The target is a WXG100 family type VII secretion target from Nocardioides, possibly a single domain of it.

Target sequence: MPEVGGDLETLRNLHKGLGELGDQAQDMKSKGDGHLNQAVWKGHNADKFRSAWNDFKPAFDKLQTALHEGRDDVRTQHNNIAAATGESASI

Starting binder: SEKREILRGGYEFFQPPLAEIFGLSEQTIGDIFDKALDEADEDEDEEDIVERFFRALREEVERKKGGKDLLDEIKLRILRDLFIAFVRKATD

Predicted starting complex, target first:
């Protein structure tokens, strides 16, 4: 059974990780554009891939938003627990 | 095949982020992907190949970390679903 301090540490790690993954999702979108602009891949399949990529890109924005909203929910849970138990300062 | 070529292109797109996110070499991830492809039947759906790839990737992530990690589980699921969703759109 995790201790209260262990639960808060887990929530801090999750908060950081979700924020980072959301940032990484946006980075993947930007680097994917660069990759496709530089690629020499040609032909029908390459054209389908590029078209699909352009239609798919908003998914990275939605993913970043969802991950950062999840991060914010974790922060709220952490801070509520910390306040209720007299633990460390808020994150 | 056309779908397999698109799958390989998608893999090449996802390999660098996977390596960075999980701290694995691109060679290690490539070996896992090649094995998932080599095990595939000729008519196997690309989604099933991606699923097999991510199951093996999970095992390697857990081996490197020395056990299961909640954040890694979340990342693996999200990246798998993202990769599958892209492959489906690109092969539609």
């Amino acid at each position: 059974m995790p201790e209260v301090g262990g639960d808060l540490e887990t929530l801090r790690n999750l908060h950081k990780g979700l924020g980072e993954l959301g940032d990484q999702a946006q980075d993947m979108k930007s680097k994917g554009d660069g990759h496709l602009n530089q690629a020499v891949w040609k032909g029908h399949n390459a054209d389908k891939f590029r078209s699909a990529w352009n239609d798919f890109k908003p998914a990275f924005d939605k993913l970043q938003t969802a991950l950062h909203e999840g991060r914010d929910d974790v922060r709220t849970q952490h801070n509520n627990i910390a306040a209720a138990t007299g633990e460390s300062a808020s994150i | 095949s056309e779908k397999r070529e698109i799958l390989r292109g998608g893999y090449e797109f996802f390999q660098p982020p996977l390596a960075e996110i999980f701290g694995l070499s691109e060679q290690t991830i490539g070996d896992i992907f090649d094995k998932a492809l080599d095990e595939a039947d000729e008519d196997e759906d690309e989604e099933d190949i991606v699923e097999r790839f991510f199951r093996a990737l999970r095992e390697e992530v857990e081996r490197k970390k020395g056990g299961k990690d909640l954040l890694d589980e979340i990342k693996l699921r999200i990246l798998r679903d993202l990769f599958i969703a892209f492959v489906r759109k690109a092969t539609d």

All structures and binding effects here are computed predictions; none is measured.

## Variant 1

Q: Are the binder mutations F86W and A90Q predicted to compromise binding relative to the reference, initially the starting design?

A: Yes, severely. F86, on binder helix 4, rests against target F49, A52, W53 and F56, while A90 only grazes target K48 and A52. The variant cannot be placed reliably. Tryptophan may overfill the aromatic patch, but either mutation could be responsible.

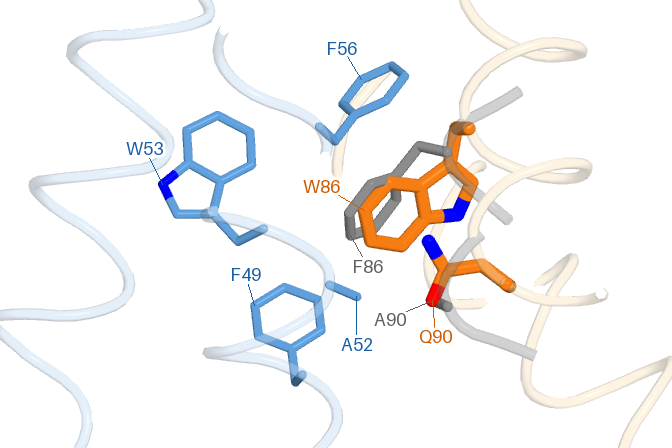
F86W and A90Q beside target F49, A52, W53 and F56, with old side chains gray, new ones orange and target residues blue. Each close-up shows one of several predicted models, with close polar atoms joined by dashes; the text goes by what most predictions agree on, which may be fewer bonds.

## Variant 2

Q: Would ordering E5F with I78M give me a better predicted binder?

A: No, a far worse one. E5, on helix 1, hydrogen-bonds to target loop residues W41 and N45, which phenylalanine's side chain cannot do. I78, on helix 4, touches target L63. No trustworthy complex emerges to show which change matters.

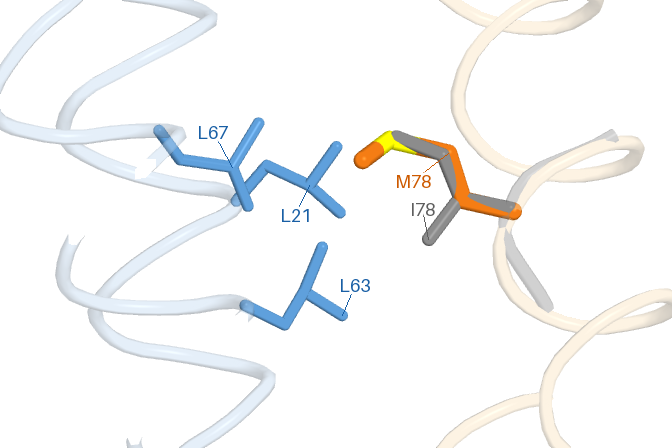
I78M near target L21, L63 and L67.

## Variant 3

Q: What verdict do the predictions give E2S with L71E?

A: Strongly unfavourable, with no dependable binding geometry. Serine cannot keep binder E2's salt bridge to target K48, and glutamate puts a charge where helix 4's L71 lies against target G17. Both are plausible costs.

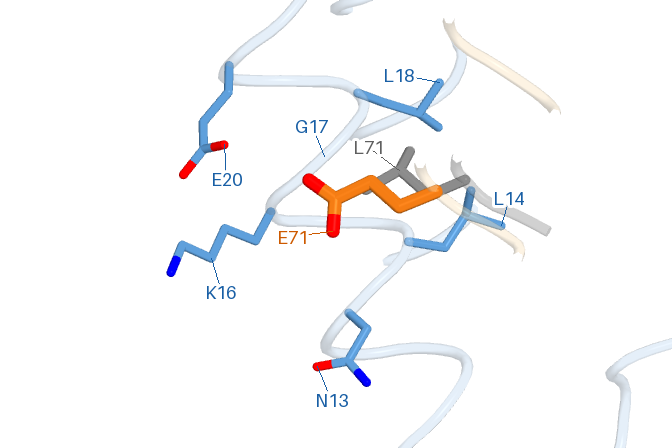
L71E near target L14, G17 and L18.

## Variant 4

Q: Do E20D and I21Y compromise predicted binding?

A: Yes, badly. On helix 1, E20 sits near the like-charged target D27, and I21 contacts target Q24. Aspartate keeps that negative charge, and tyrosine may be too bulky, though the variant's placement is too uncertain to tell.

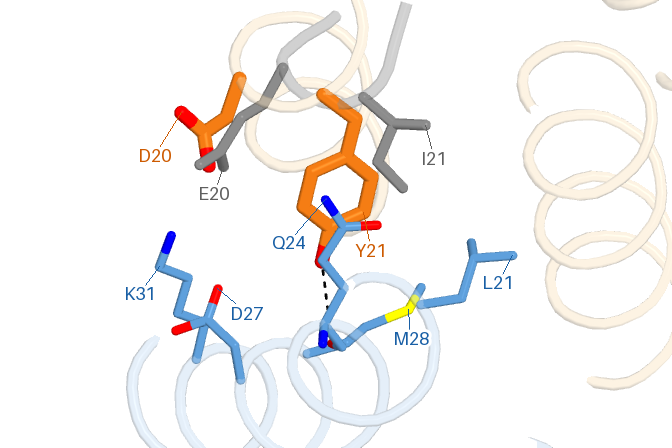
E20D and I21Y near target Q24, D27 and K31.

## Variant 5

Q: Should I expect a better binder from I21F with L71M?

A: No, a much worse one is predicted. Both remain hydrophobic, but a ring replaces the branched side chain beside target Q24, and a flexible chain replaces leucine at target G17. The model finds no convincing arrangement, so contacts offer no explanation.

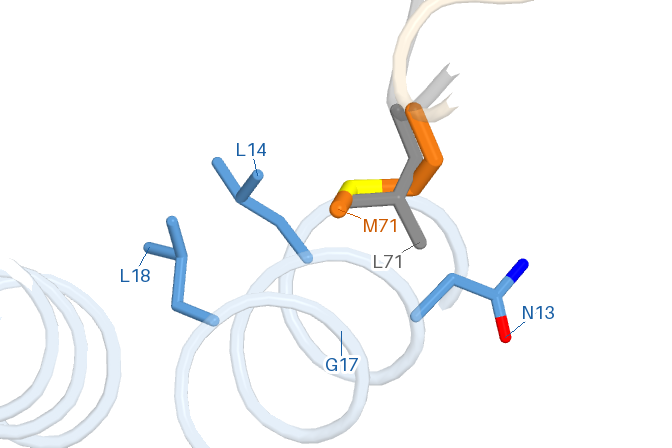
L71M near target N13, L14, G17 and L18.

## Variant 6

Q: How do you judge L71M with A90V for binding?

A: Favourably; predicted binding goes up, and this becomes the reference. M71 keeps the contact with target G17 and also reaches L18. V90 settles onto target A52, which alanine only grazed. Elsewhere, binder E2 gains a hydrogen bond to target H44, while binder E5 loses its bond to target W41.

Fuller hydrophobic packing along helix 4 may explain the gain, though neither mutation can claim it alone. Since L71M is tolerated here, I21F is the likelier problem in variant 5.

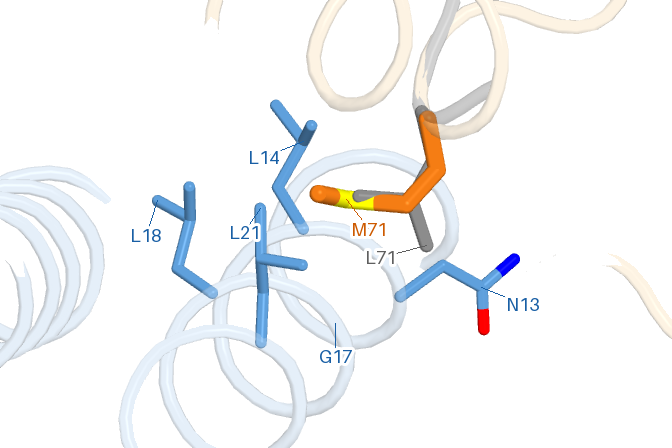
L71M near target L14, G17, L18 and L21.

## Variant 7

Q: Are I78P and L82I expected to weaken binding relative to the new reference?

A: Yes, greatly. Position 78 keeps target L21 but loses L63. I82 retains leucine's contacts with target F56, F60 and L63 and adds A59. Proline lacks a backbone amide hydrogen and may distort helix 4, making it the stronger suspect.

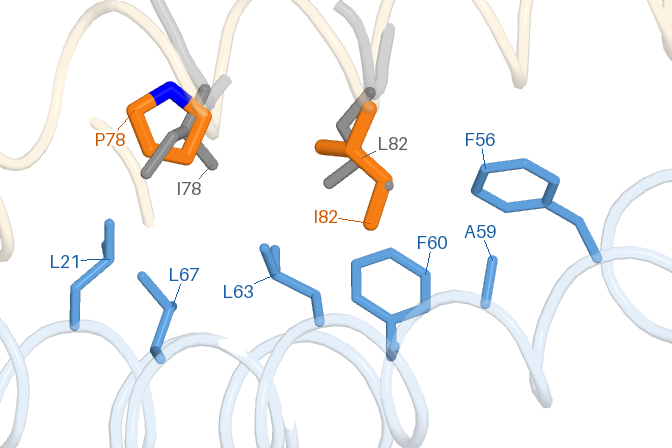
I78P and L82I near target L21, F56, F60 and L63.

## Variant 8

Q: Would ordering L79Y with L82F improve on the reference?

A: No, the prediction is far worse, with no credible docking. L79 only brushes target M28, while L82 nestles among target F56, F60 and L63. Adding rings one helical turn apart may crowd this surface.

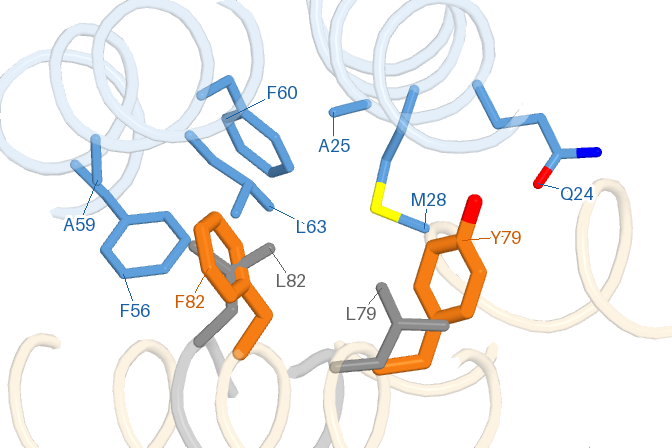
L79Y and L82F near target M28, F56, F60 and L63.

## Variant 9

Q: What is the verdict on P16E with D41K?

A: Favourable; computed binding rises, and both are carried into the reference. P16, on helix 1, has no lasting target contact, whereas E16 forms a salt bridge with target K31. Neighbouring binder P17 now touches that lysine too. Binder position 41, in a loop, makes no steady contact before or after.

The charge pair is a plausible cause, and removing a proline may steady the helix, but an indirect contribution from D41K remains possible.

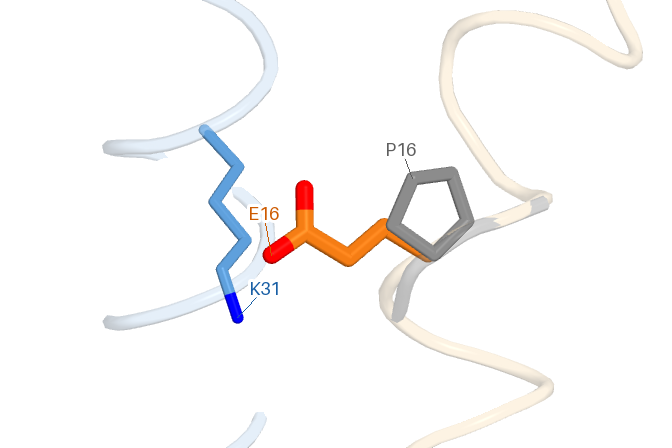
P16E beside target K31.

## Variant 10

Q: Do G10T and E12F compromise predicted binding?

A: No, they roughly match the reference, which stays. On helix 1, T10 skims target F49 just as glycine does. F12 lies against target H35 and W41, where glutamate hardly reaches H35. However, binder F13 loses target F49 and binder P17 loses target K31, perhaps offsetting the new packing.

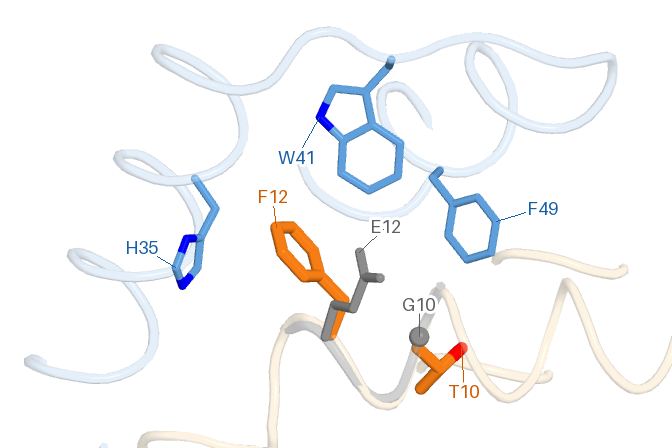
G10T and E12F near target H35, W41 and F49.

## Variant 11

Q: Would E12W with F86H be a better binder to order?

A: No, it is predicted to be far worse. W12 gains packing against target H35, but H86 keeps only target F56, giving up F49, A52 and W53. Binder F13 also loses target H35 and F49. The smaller, more polar histidine probably fills this patch poorly. Together with variant 1, this suggests phenylalanine fits especially well, although neither variant changes position 86 alone.

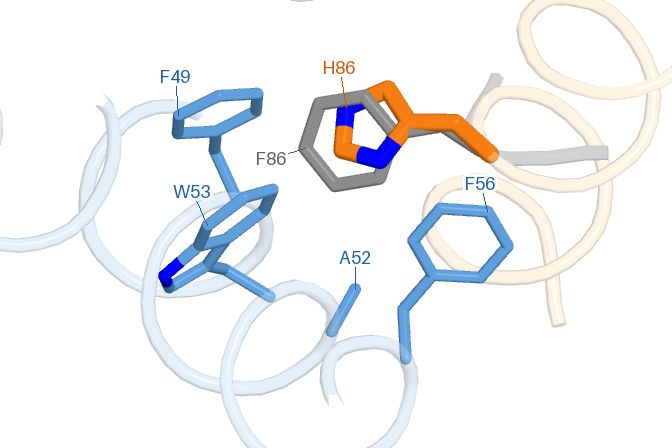
F86H near target F49, A52, W53 and F56.

## Variant 12

Q: How do F14W and L70K fare in the predictions?

A: Unfavourably; binding goes down. Helix 1's F14 scarcely meets target F56, while W14 reaches target M28 and F60. On helix 4, however, K70 gives up leucine's contact with target L14 and only brushes T10. Trading hydrophobic contact for a charge may outweigh the larger ring's packing, or the ring may carry its own cost.

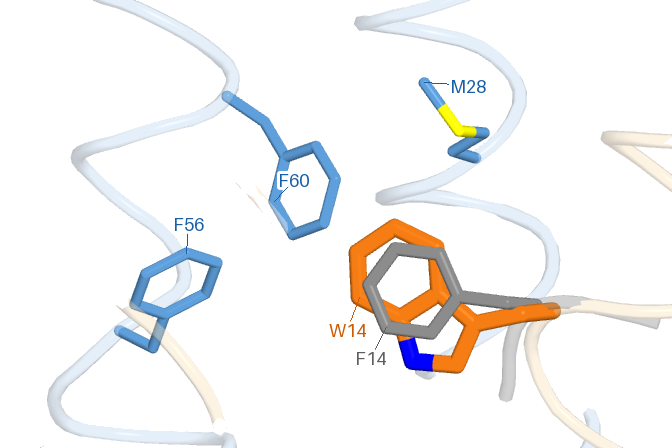
F14W near target M28, F56 and F60.

## Variant 13

Q: Are G9E and I21T predicted to harm binding?

A: Yes, heavily. On helix 1, E9 presses on target F49, which glycine only skirts, bringing a charge to a hydrophobic ring. The smaller T21 largely loses isoleucine's contact with target Q24. Either could hurt. Every replacement of I21 fares badly, though always alongside another mutation.

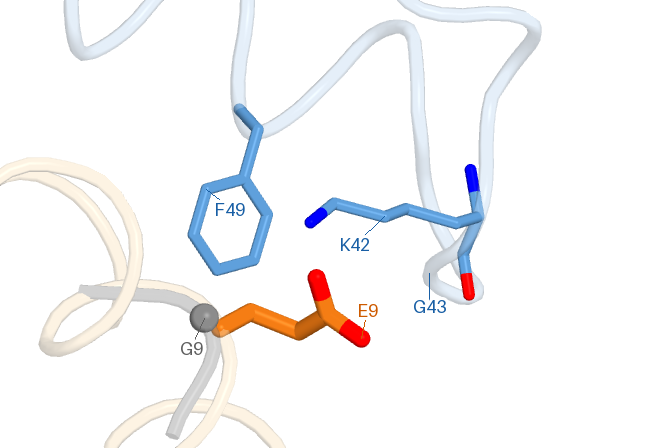
G9E near target K42, G43 and F49.

## Variant 14

Q: Would ordering E5D with L82V give me stronger predicted binding?

A: No, about equivalent binding, so the reference is unchanged. E5 now has only glancing contact with the target, as does D5. V82 keeps target F56 and exchanges L63 for F60, while binder F14 gains target W53 and F60. A smaller hydrophobic residue seems tolerable at 82, perhaps because the packing around it adjusts.

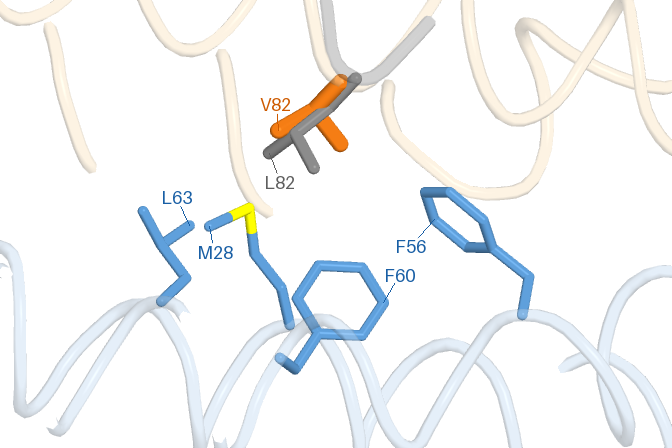
L82V near target F56, F60 and L63.

## Variant 15

Q: What verdict would you give L82F with K89I?

A: Unfavourable; modelled binding drops. F82 adds target A59 and F60 to leucine's contacts, but binder I78 loses target L63 and binder L79 loses target M28. Further along helix 4, I89 keeps target A52 and F56 but forfeits lysine's salt bridge with D55. The lost charge pair could be responsible, as could crowding by F82, which would also fit variant 8.

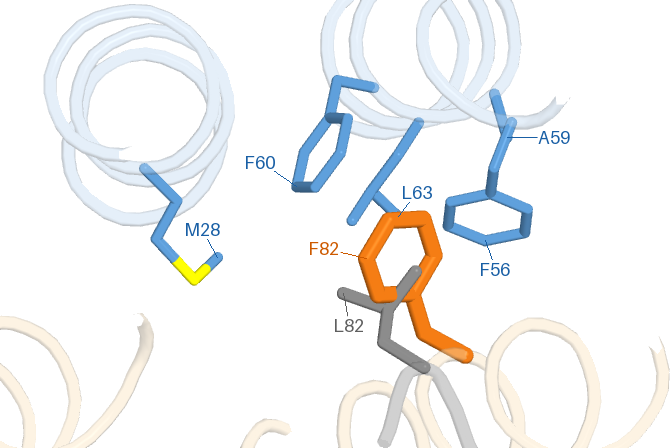
L82F near target F56, A59, F60 and L63.

## Variant 16

Q: Do P17N and I74Y compromise binding relative to the reference?

A: Yes, predicted binding is weaker. Binder N17 keeps target M28 and hydrogen-bonds to Q24 and D27, but loses proline's contact with K31. On helix 4, I74 just grazes target L14, whereas Y74 packs against target L18; binder L70 meanwhile loses target L14. The contacts do not clearly explain the decline, though exposed hydrogen bonds often add little because they replace bonds to water.

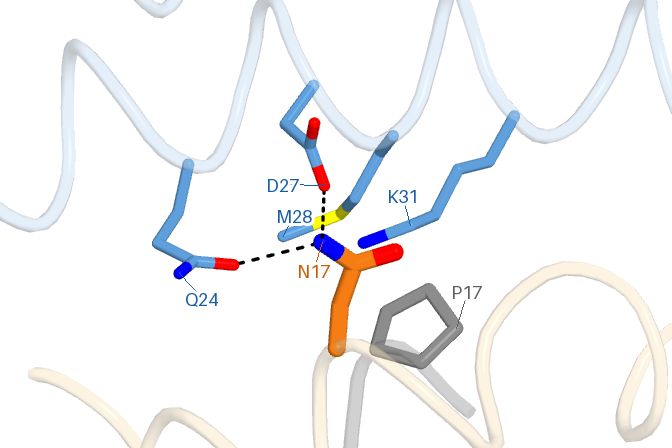
P17N near target Q24, D27, M28 and K31.

## What the target wants

The best design is variant 9, carrying P16E, D41K, L71M and A90V. Its interface is modelled with confidence, and its predicted binding is far better than the starting design's.

Final binder: SEKREILRGGYEFFQEPLAEIFGLSEQTIGDIFDKALDEAKEDEDEEDIVERFFRALREEVERKKGGKDLMDEIKLRILRDLFIAFVRKVTD

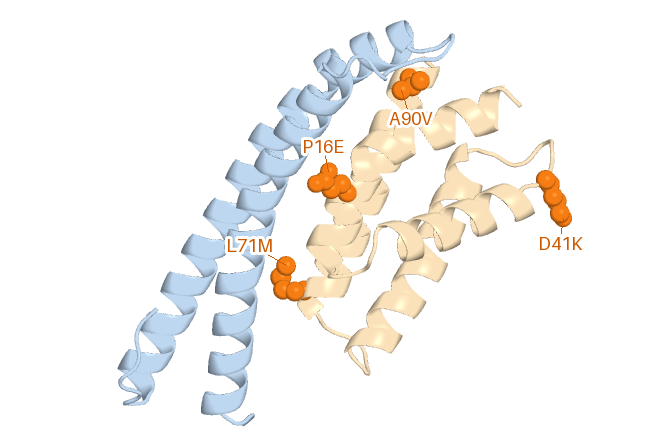
The final complex, with the target pale blue, the binder pale orange and side chains that differ from the start as orange spheres.

The predictions favour a hydrophobic face built from binder helices 1 and 4. Binder F13 and F86 both meet target F49 and W53, with F86 also covering A52 and F56. Along helix 4, they favour aliphatic side chains: L70 and M71 at target L14, I78 and L82 at L63, L79 at M28, and V90 at F49 and A52. Valine also appears acceptable at 82. On helix 1, the favoured design keeps P17 against target M28 and K31, and I21 against Q24.

Complementary charges border this face: binder E2 pairs with target K48, binder E16 and E20 with target K31, and binder K89 with target D55.

Because mutations come in pairs, the cautions are inferences. The predictions argue against replacing binder F86 or I21, putting proline at 78, adding rings at 79 or 82, placing charges at 9, 70 or 71, and removing the salt bridges. Extra contacts are not reliably favoured when established packing or charge pairs are lost along the way.